Working through a minibinder interface with CcmA

The target is the cell shape determination protein CcmA from Burkholderiaceae: MAAAPAVQLAPSTPQFEPAAREPVSHGYRIEGKELVIDHQAEDIRHVLQGQCAIQGAIEILAGGLYFAGSLPKGTINIPNGTLILAEGAEISAEISVKRLFNLGAIQASTVTAADLLVNWGRIDAKEVATVSLRNGGTLVAEHIRYGDMDSSGVLQGNLARTS

The starting binder has 79 residues: HEEEEEVEIEVEVEEEEVNGEEVAKVTITVRDKNGNEIVKLDLTLYDSSIKFEFNQGGAHYSIEFEFKNGKQKLKVSKQ

Here is the predicted structure of the unmutated complex.
């Protein structure tokens, strides 16, 4: 049976070696099944709430954004910062950011998180690209490009490690 | 001791009709003291409201915009 390339990514729990890691105060931690995000460490300076209704273009060049609303069409461009999508957020937009923390639902052609993608929600895309991928939710894409990855959730698509 | 720096906030609203409904096309631009754009939002709203908040230079800014029944309501504040 020709299974999808990512079907066999049952999470192996590599908790066997205490390696020198990034400081715990950088960005986020996982408590059981919960993702806890340090907004100050992620330099979140902007909060956008409410229905962004029909469409929108969001561009932030300094600092990060916490988004708690809906964007059914458009673009999000935060090339130097972090995007946090709150639980309940619904995004149908093209996303290009430096770091992405998703607790909501994304449907897009392209989701690019240049350095880090942490997904605890749902992503449905054609293309997903990042250097570091941490998945505890559902990520379904035609193509997933990554440098390193740790997945305890559902990951489905054509996986291509880029280094 | 952080120095408080003013930002420039520009909010432009253009009303438009799409499929018989009035919409508001709202552009919010935030620039630093040197004139560099640090935020640009281009949003289209039906009968709805948004709140955009941010911190810059030790101050907290809030932009609230509502478009209901063809009427605009905008509030910009700094704390």
């Amino acid at each position: 049976m020709a299974a999808a390339p990512a079907v066999q990514l049952a999470p192996s729990t590599p908790q066997f070696e205490p390696a020198a890691r990034e400081p715990v105060s950088h960005g986020y931690r996982i408590e059981g099944k919960e993702l806890v995000i340090d907004h100050q460490a992620e330099d979140i300076r902007h909060v956008l709430q409410g229905q962004c209704a029909i469409q929108g273009a969001i561009e932030i060049l300094a600092g990060g954004l916490y988004f708690a609303g809906s964007l059914p069409k458009g673009t999000i461009n935060i090339p130097n910062g972090t995007l946090i999508l709150a639980e309940g957020a619904e995004i149908s937009a093209e996303i290009s950011v430096k770091r992405l923390f998703n607790l909501g639902a994304i449907q897009a052609s392209t989701v690019t998180a240049a350095d880090l993608l942490v997904n605890w929600g749902r992503i449905d895309a054609k293309e997903v690209a990042t250097v570091s991928l941490r998945n505890g939710g559902t990520l379904v894409a035609e193509h997933i490009r990554y440098g390193d990855m740790d997945s305890s959730g559902v990951l489905q698509g054509n996986l291509a490690r880029t280094s | 001791h952080e120095e408080e720096e003013e930002v420039e906030i520009e909010v432009e609203v253009e009303e438009e009709e799409v499929n018989g409904e009035e919409v508001a096309k709202v552009t919010i631009t935030v620039r630093d003291k040197n004139g560099n754009e640090i935020v640009k939002l281009d949003l289209t709203l039906y009968d709805s409201s948004i709140k955009f908040e941010f911190n810059q230079g030790g101050a907290h800014y809030s932009i609230e915009f509502e478009f209901k029944n063809g009427k605009q309501k905008l509030k910009v504040s700094k704390q």

The site spans target residues R45 to A62, along with L65, and is mostly β-strand. Binder strand 3 (residues 38 to 45) makes backbone hydrogen bonds along target I54 to L61, and strand 4 (around 48 to 55) does so along target R45 to Q49. All structures and binding outcomes here come from computation, and none has been measured. Each variant is compared with the parent sequence, meaning the best design so far.

Problem. Binder V39, on strand 3, packs against target H46 and I60. What does V39->H do?

Solution. The variant is predicted to bind far worse, and no reliable complex emerges. A larger, polar ring probably fits poorly where valine meets the hydrophobic I60.

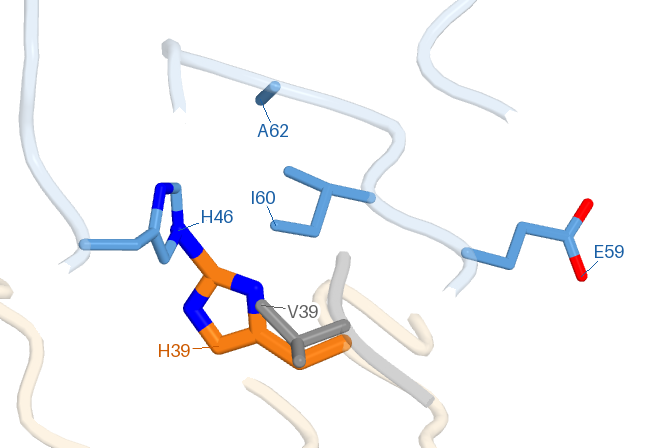
V39->H beside target H46, E59, I60 and A62, with the old side chain gray, the new one orange and target residues blue. Each close-up shows one of several predicted models, with close polar atoms joined by dashes; the description keeps to bonds found in a majority of the models.

Problem. Binder S49, on strand 4, only brushes target G50 and Q51. How does S49->Y fare?

Solution. It scores far below the parent sequence, with no convincing bound arrangement. Serine's faint contacts do not explain so large a loss.

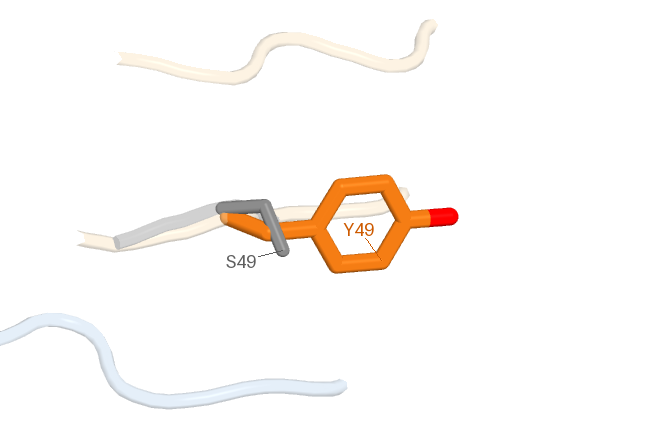
S49->Y laid onto the parent's pose, with no target residue close enough to draw.

Problem. Binder K40 and N55 make backbone hydrogen bonds with target E59 and R45, respectively. What follows from K40->R with N55->E?

Solution. The pair underperforms in silico, and the binder's placement becomes uncertain. Both new charges look complementary to their target neighbors, yet that is not enough. Neither replacement can be blamed individually.

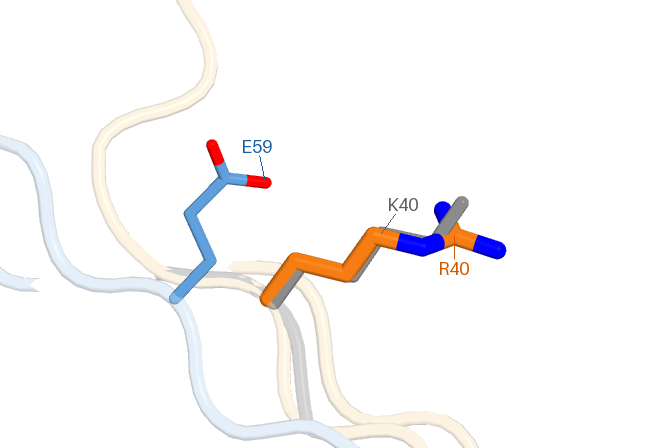
K40->R beside target E59.

Problem. Binder L45 ends strand 3, in faint contact with target Q51 and A53. What is the effect of L45->M?

Solution. This is expected to be a weaker binder, and it has no dependable pose. Branched leucine may support the end of the strand better than flexible methionine, though the contacts say little.

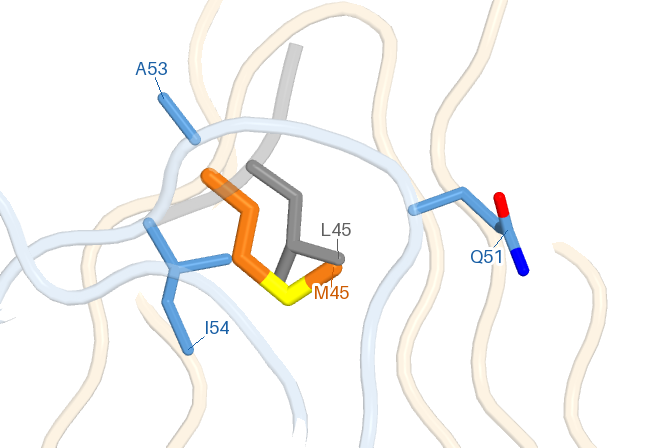
L45->M near target Q51, A53 and I54.

Problem. Binder S48, on strand 4, grazes target Q51 and A53. What happens with S48->L?

Solution. The replacement is predicted to be very harmful, leaving no credible complex. Leucine adds bulk and removes a hydroxyl, and either could be costly so near the target.

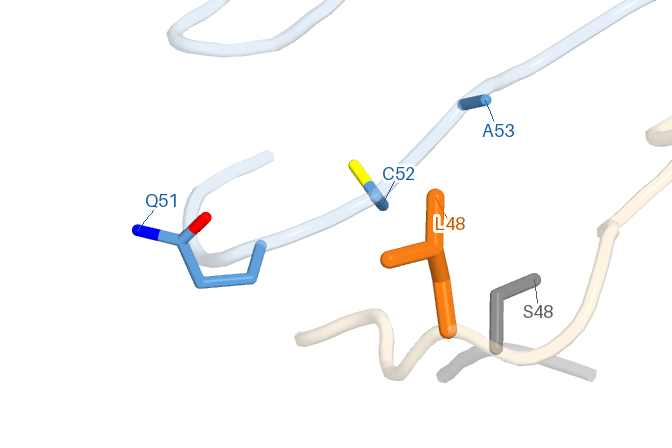
S48->L near target Q51, C52 and A53.

Problem. In the binder's loops, E37 lightly touches target L61 and Y46 rests against target I54. How do E37->V and Y46->F perform together?

Solution. The variant is predicted to bind far better and becomes the parent sequence. V37 still only grazes L61, while F46 lies against target Q55. Nearby, binder L45 now packs against I54, and binder S48 meets target C52 and hydrogen-bonds to the backbone of A53. Losing the tyrosine hydroxyl may let this region settle closer, or losing a charge beside L61 may help. The credit cannot be divided.

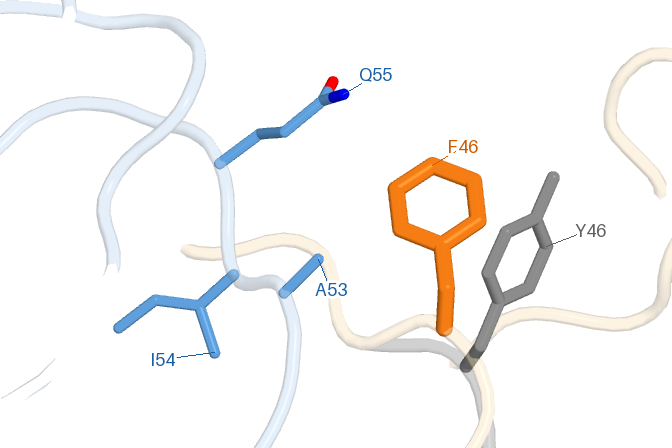
Y46->F beside target A53, I54 and Q55.

Problem. On strand 4, binder F52 sits against target H46 and L48, and N55 pairs with the backbone of target R45. What comes of F52->V with N55->D?

Solution. The variant scores below its parent. D55 keeps the backbone bond, but V52 hardly reaches target V47 and L48. The L45 contact with I54 and the S48 bond to A53 also disappear. Losing the ring is a plausible cause, although D55 may contribute.

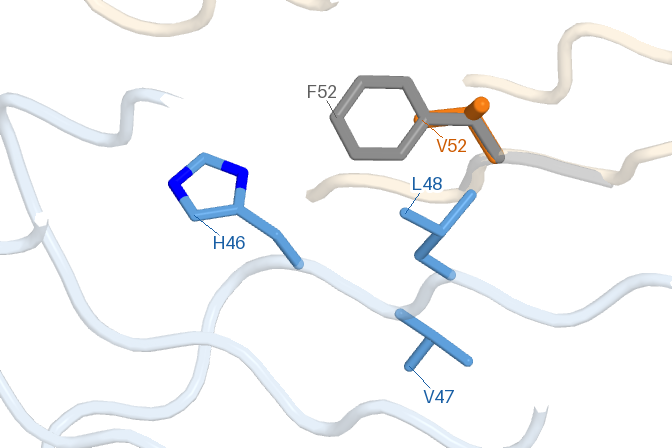
F52->V near target H46, V47 and L48.

Problem. Binder L43, on strand 3, lies against target G56, while S48 contacts C52 and bonds to A53. What do L43->A and S48->A do together?

Solution. A much weaker binder is expected, with no trustworthy pose. The alanines give up both leucine's packing and serine's hydroxyl, so either loss could be responsible.

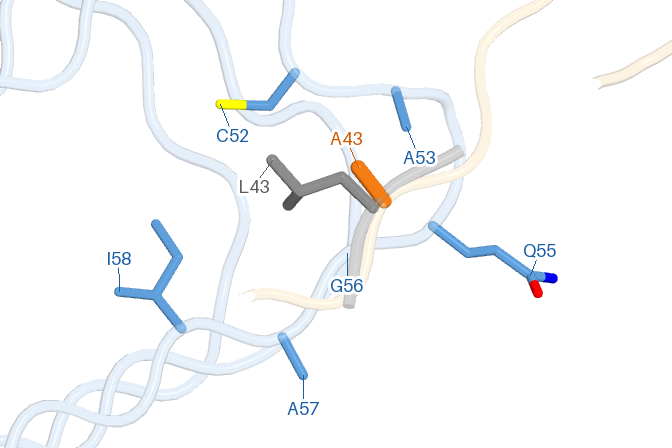
L43->A near target C52, A53 and Q55 to I58.

Problem. Binder L41, on strand 3, packs against target I58. How does L41->M compare?

Solution. It underperforms badly in silico. M41 still meets I58, but binder L43 loses its contact with G56. Hydrophobicity alone seems insufficient here, and leucine's shape may help seat the neighboring part of the strand.

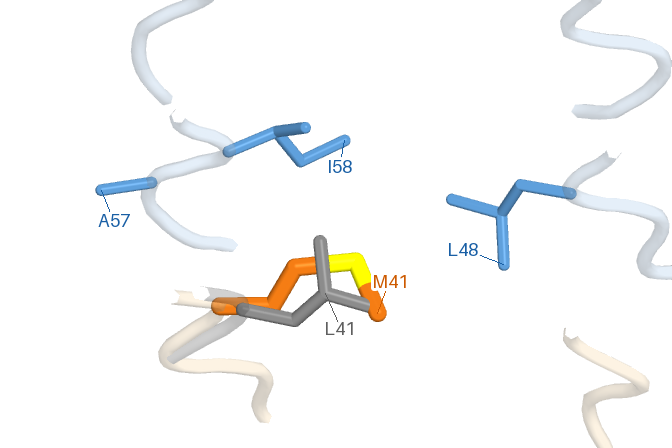
L41->M near target L48, A57 and I58.

Problem. Binder K40 pairs with target E59 through the backbone. What does K40->R do by itself?

Solution. It is predicted to be helpful and joins the parent sequence. R40 keeps the backbone bond and adds a salt bridge to E59, probably because its long side chain and broad guanidinium group reach the carboxylate more readily. This casts suspicion on N55->E in the earlier pair, though that pair had a different parent.

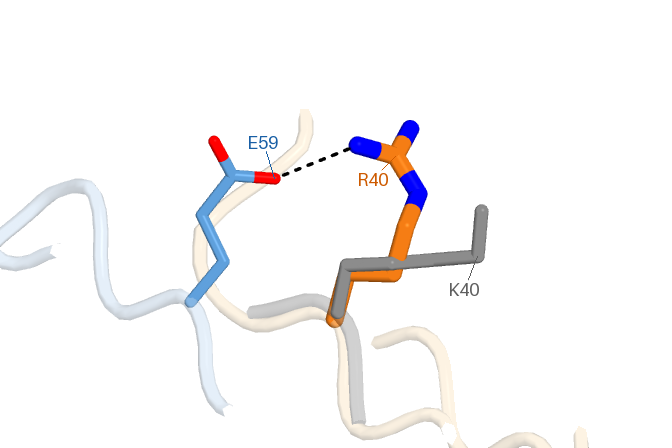
K40->R next to target E59.

Problem. Binder L43 covers target G56. What happens with L43->N?

Solution. The variant is predicted to bind much worse and finds no reliable pose. Asparagine approaches leucine in size but is polar, which suggests that this position needs a nonpolar surface.

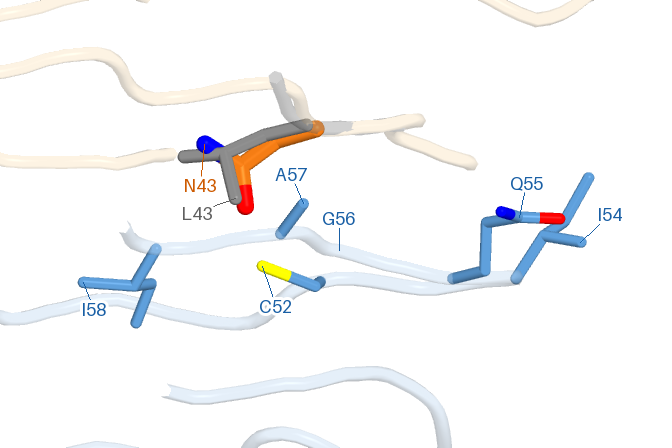
L43->N near target C52 and I54 to I58.

Problem. At the same contact with target G56, what is the result of binder L43->D?

Solution. It scores far below the parent, without a convincing complex. Burying a carboxylate there would likely cost its water interactions, with no positive partner to compensate.

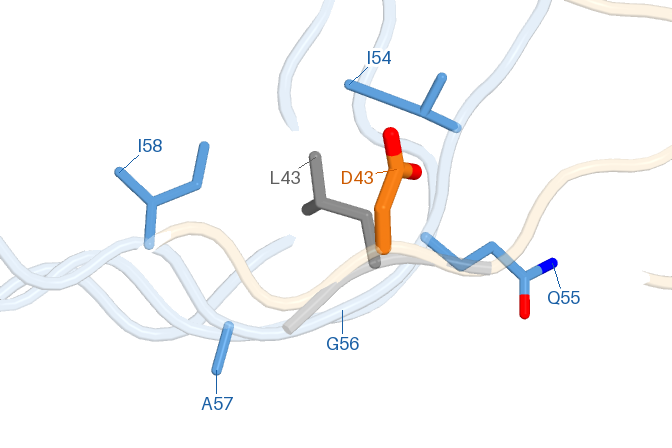
L43->D laid onto the parent's pose, near target I54 to I58.

Problem. How does L43->G fare, removing the binder side chain that lies on target G56?

Solution. This is predicted to be severely harmful, and the bound arrangement is uncertain. Glycine probably leaves a gap and loosens the strand. Together, the variants at 43 point to a need for both bulk and hydrophobicity.

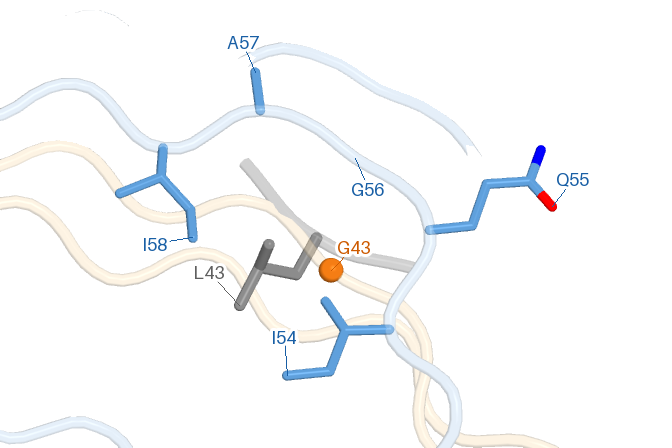
L43->G near target I54 to I58.

Problem. Binder H60, on strand 5, has no lasting contact with the target. What does H60->K do?

Solution. The replacement is predicted to be harmless, scoring about level with the parent, and is not kept. K60 makes no lasting contact either, which likely explains the tolerance.

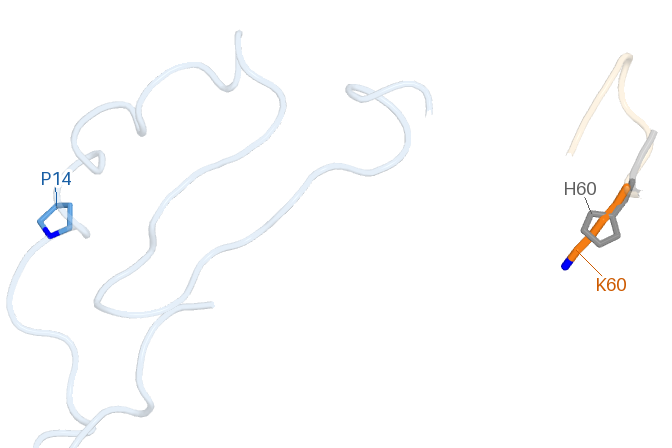
H60->K near target P14.

Problem. Binder R40 holds target E59 by a backbone bond and a salt bridge, and L41 rests on target I58. What follows from R40->D with L41->P?

Solution. The variant is expected to be a far weaker binder, with no credible pose. Aspartate could repel E59, while proline lacks a backbone NH and tends to distort strands. Either could account for the result.

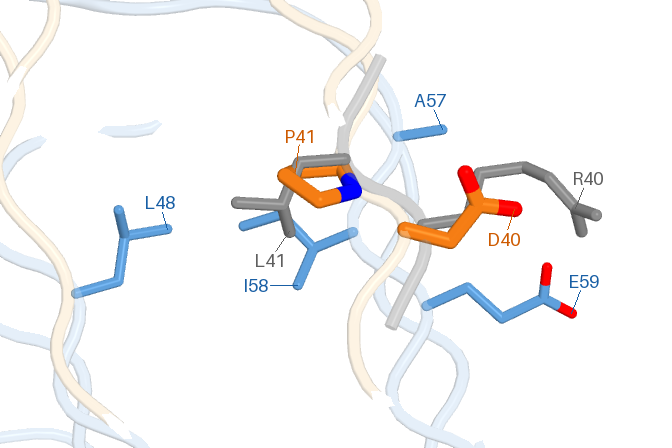
R40->D and L41->P laid onto the parent's pose, near target L48, A57, I58 and E59.

Problem. Binder F52 packs against target H46 and L48. How does F52->Y perform?

Solution. It scores about the same as the parent, which stays unchanged. Y52 still lies against H46 and adds a hydrogen bond to it, but no longer packs against L48. The gain and the loss may cancel.

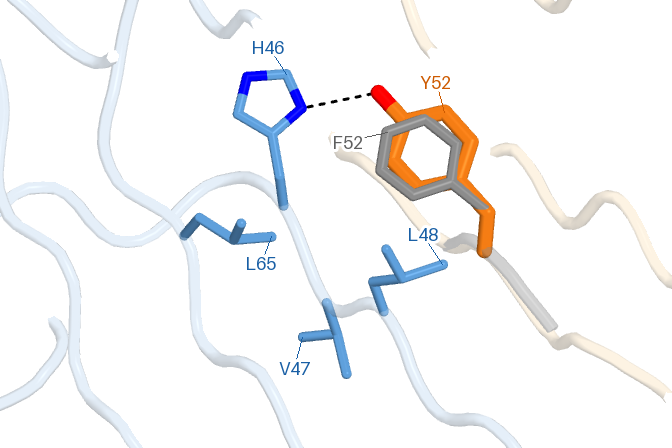
F52->Y near target H46, V47, L48 and L65.

Problem. What if binder F52, with those same H46 and L48 contacts, undergoes F52->I?

Solution. Binding is predicted to be far worse. Like valine, I52 only skims target V47 and L48, and binder L45 again loses I54. A short, branched side chain apparently cannot cover H46 as an aromatic ring does.

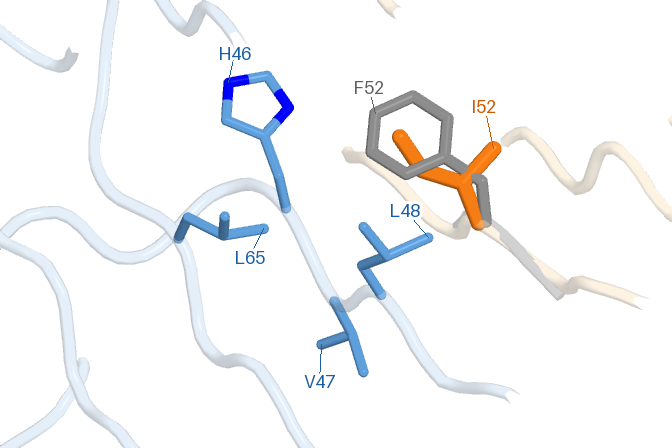
F52->I near target H46, V47, L48 and L65.

Problem. Binder F46, in the loop after strand 3, rests against target Q55. What is the effect of F46->K?

Solution. The variant outperforms its parent in silico and is kept. K46 only brushes target A53, and binder L45 no longer packs against I54, so the contacts do not explain the gain. This position seems not to need a ring.

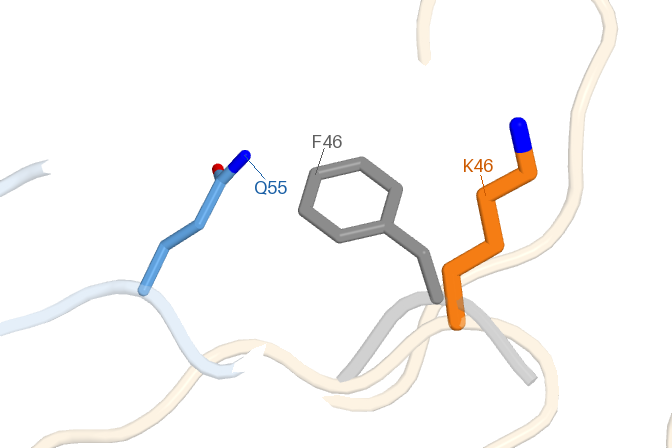
F46->K near target Q55.

The best design carries E37->V, K40->R and Y46->K, the last by way of phenylalanine. It is predicted to bind far better than the start, with a confidently modelled interface.

Its sequence is: HEEEEEVEIEVEVEEEEVNGEEVAKVTITVRDKNGNVIVRLDLTLKDSSIKFEFNQGGAHYSIEFEFKNGKQKLKVSKQ

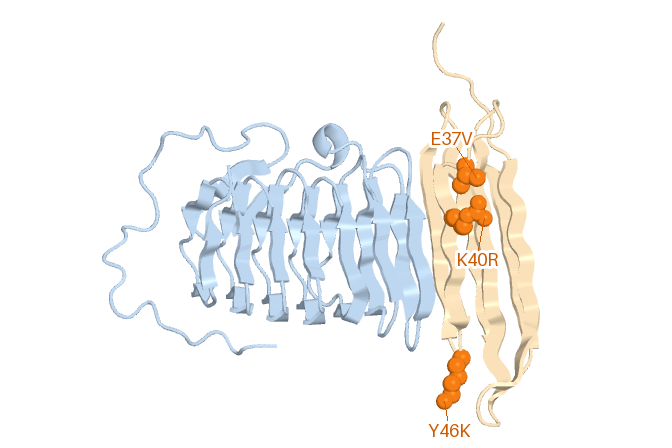
The final complex, with the target pale blue, the binder pale orange and side chains that differ from the start as orange spheres.

The predictions favor a binder that pairs with this target along two strands. In the final model, binder residues 38, 40, 42 and 44 make backbone bonds with target L61, E59, A57 and Q55. Binder residues 49, 51, 53 and 55 do the same with target Q51, Q49, V47 and R45.

Between these strands, the predictions favor closely fitting nonpolar side chains: valine at binder 39 against target H46 and I60, leucine at 41 against I58, and phenylalanine or tyrosine at 52 against H46. Binder I38 on target A62 and F54 on H46 also contribute contacts but were never varied. Leucine is favored at 43 and arginine at 40, although neither the G56 packing nor the E59 salt bridge stands out in the final model. Lysine suits loop position 46, and valine at 37 is supported only as part of a pair.

The predictions argue against histidine at 39, methionine at 41 or 45, polar or tiny residues at 43, short branched residues at 52, and bulky replacements for the serines at 48 and 49. Acidic residues at 40 or 55 and proline at 41 appear only in unfavorable pairs, so they call for caution.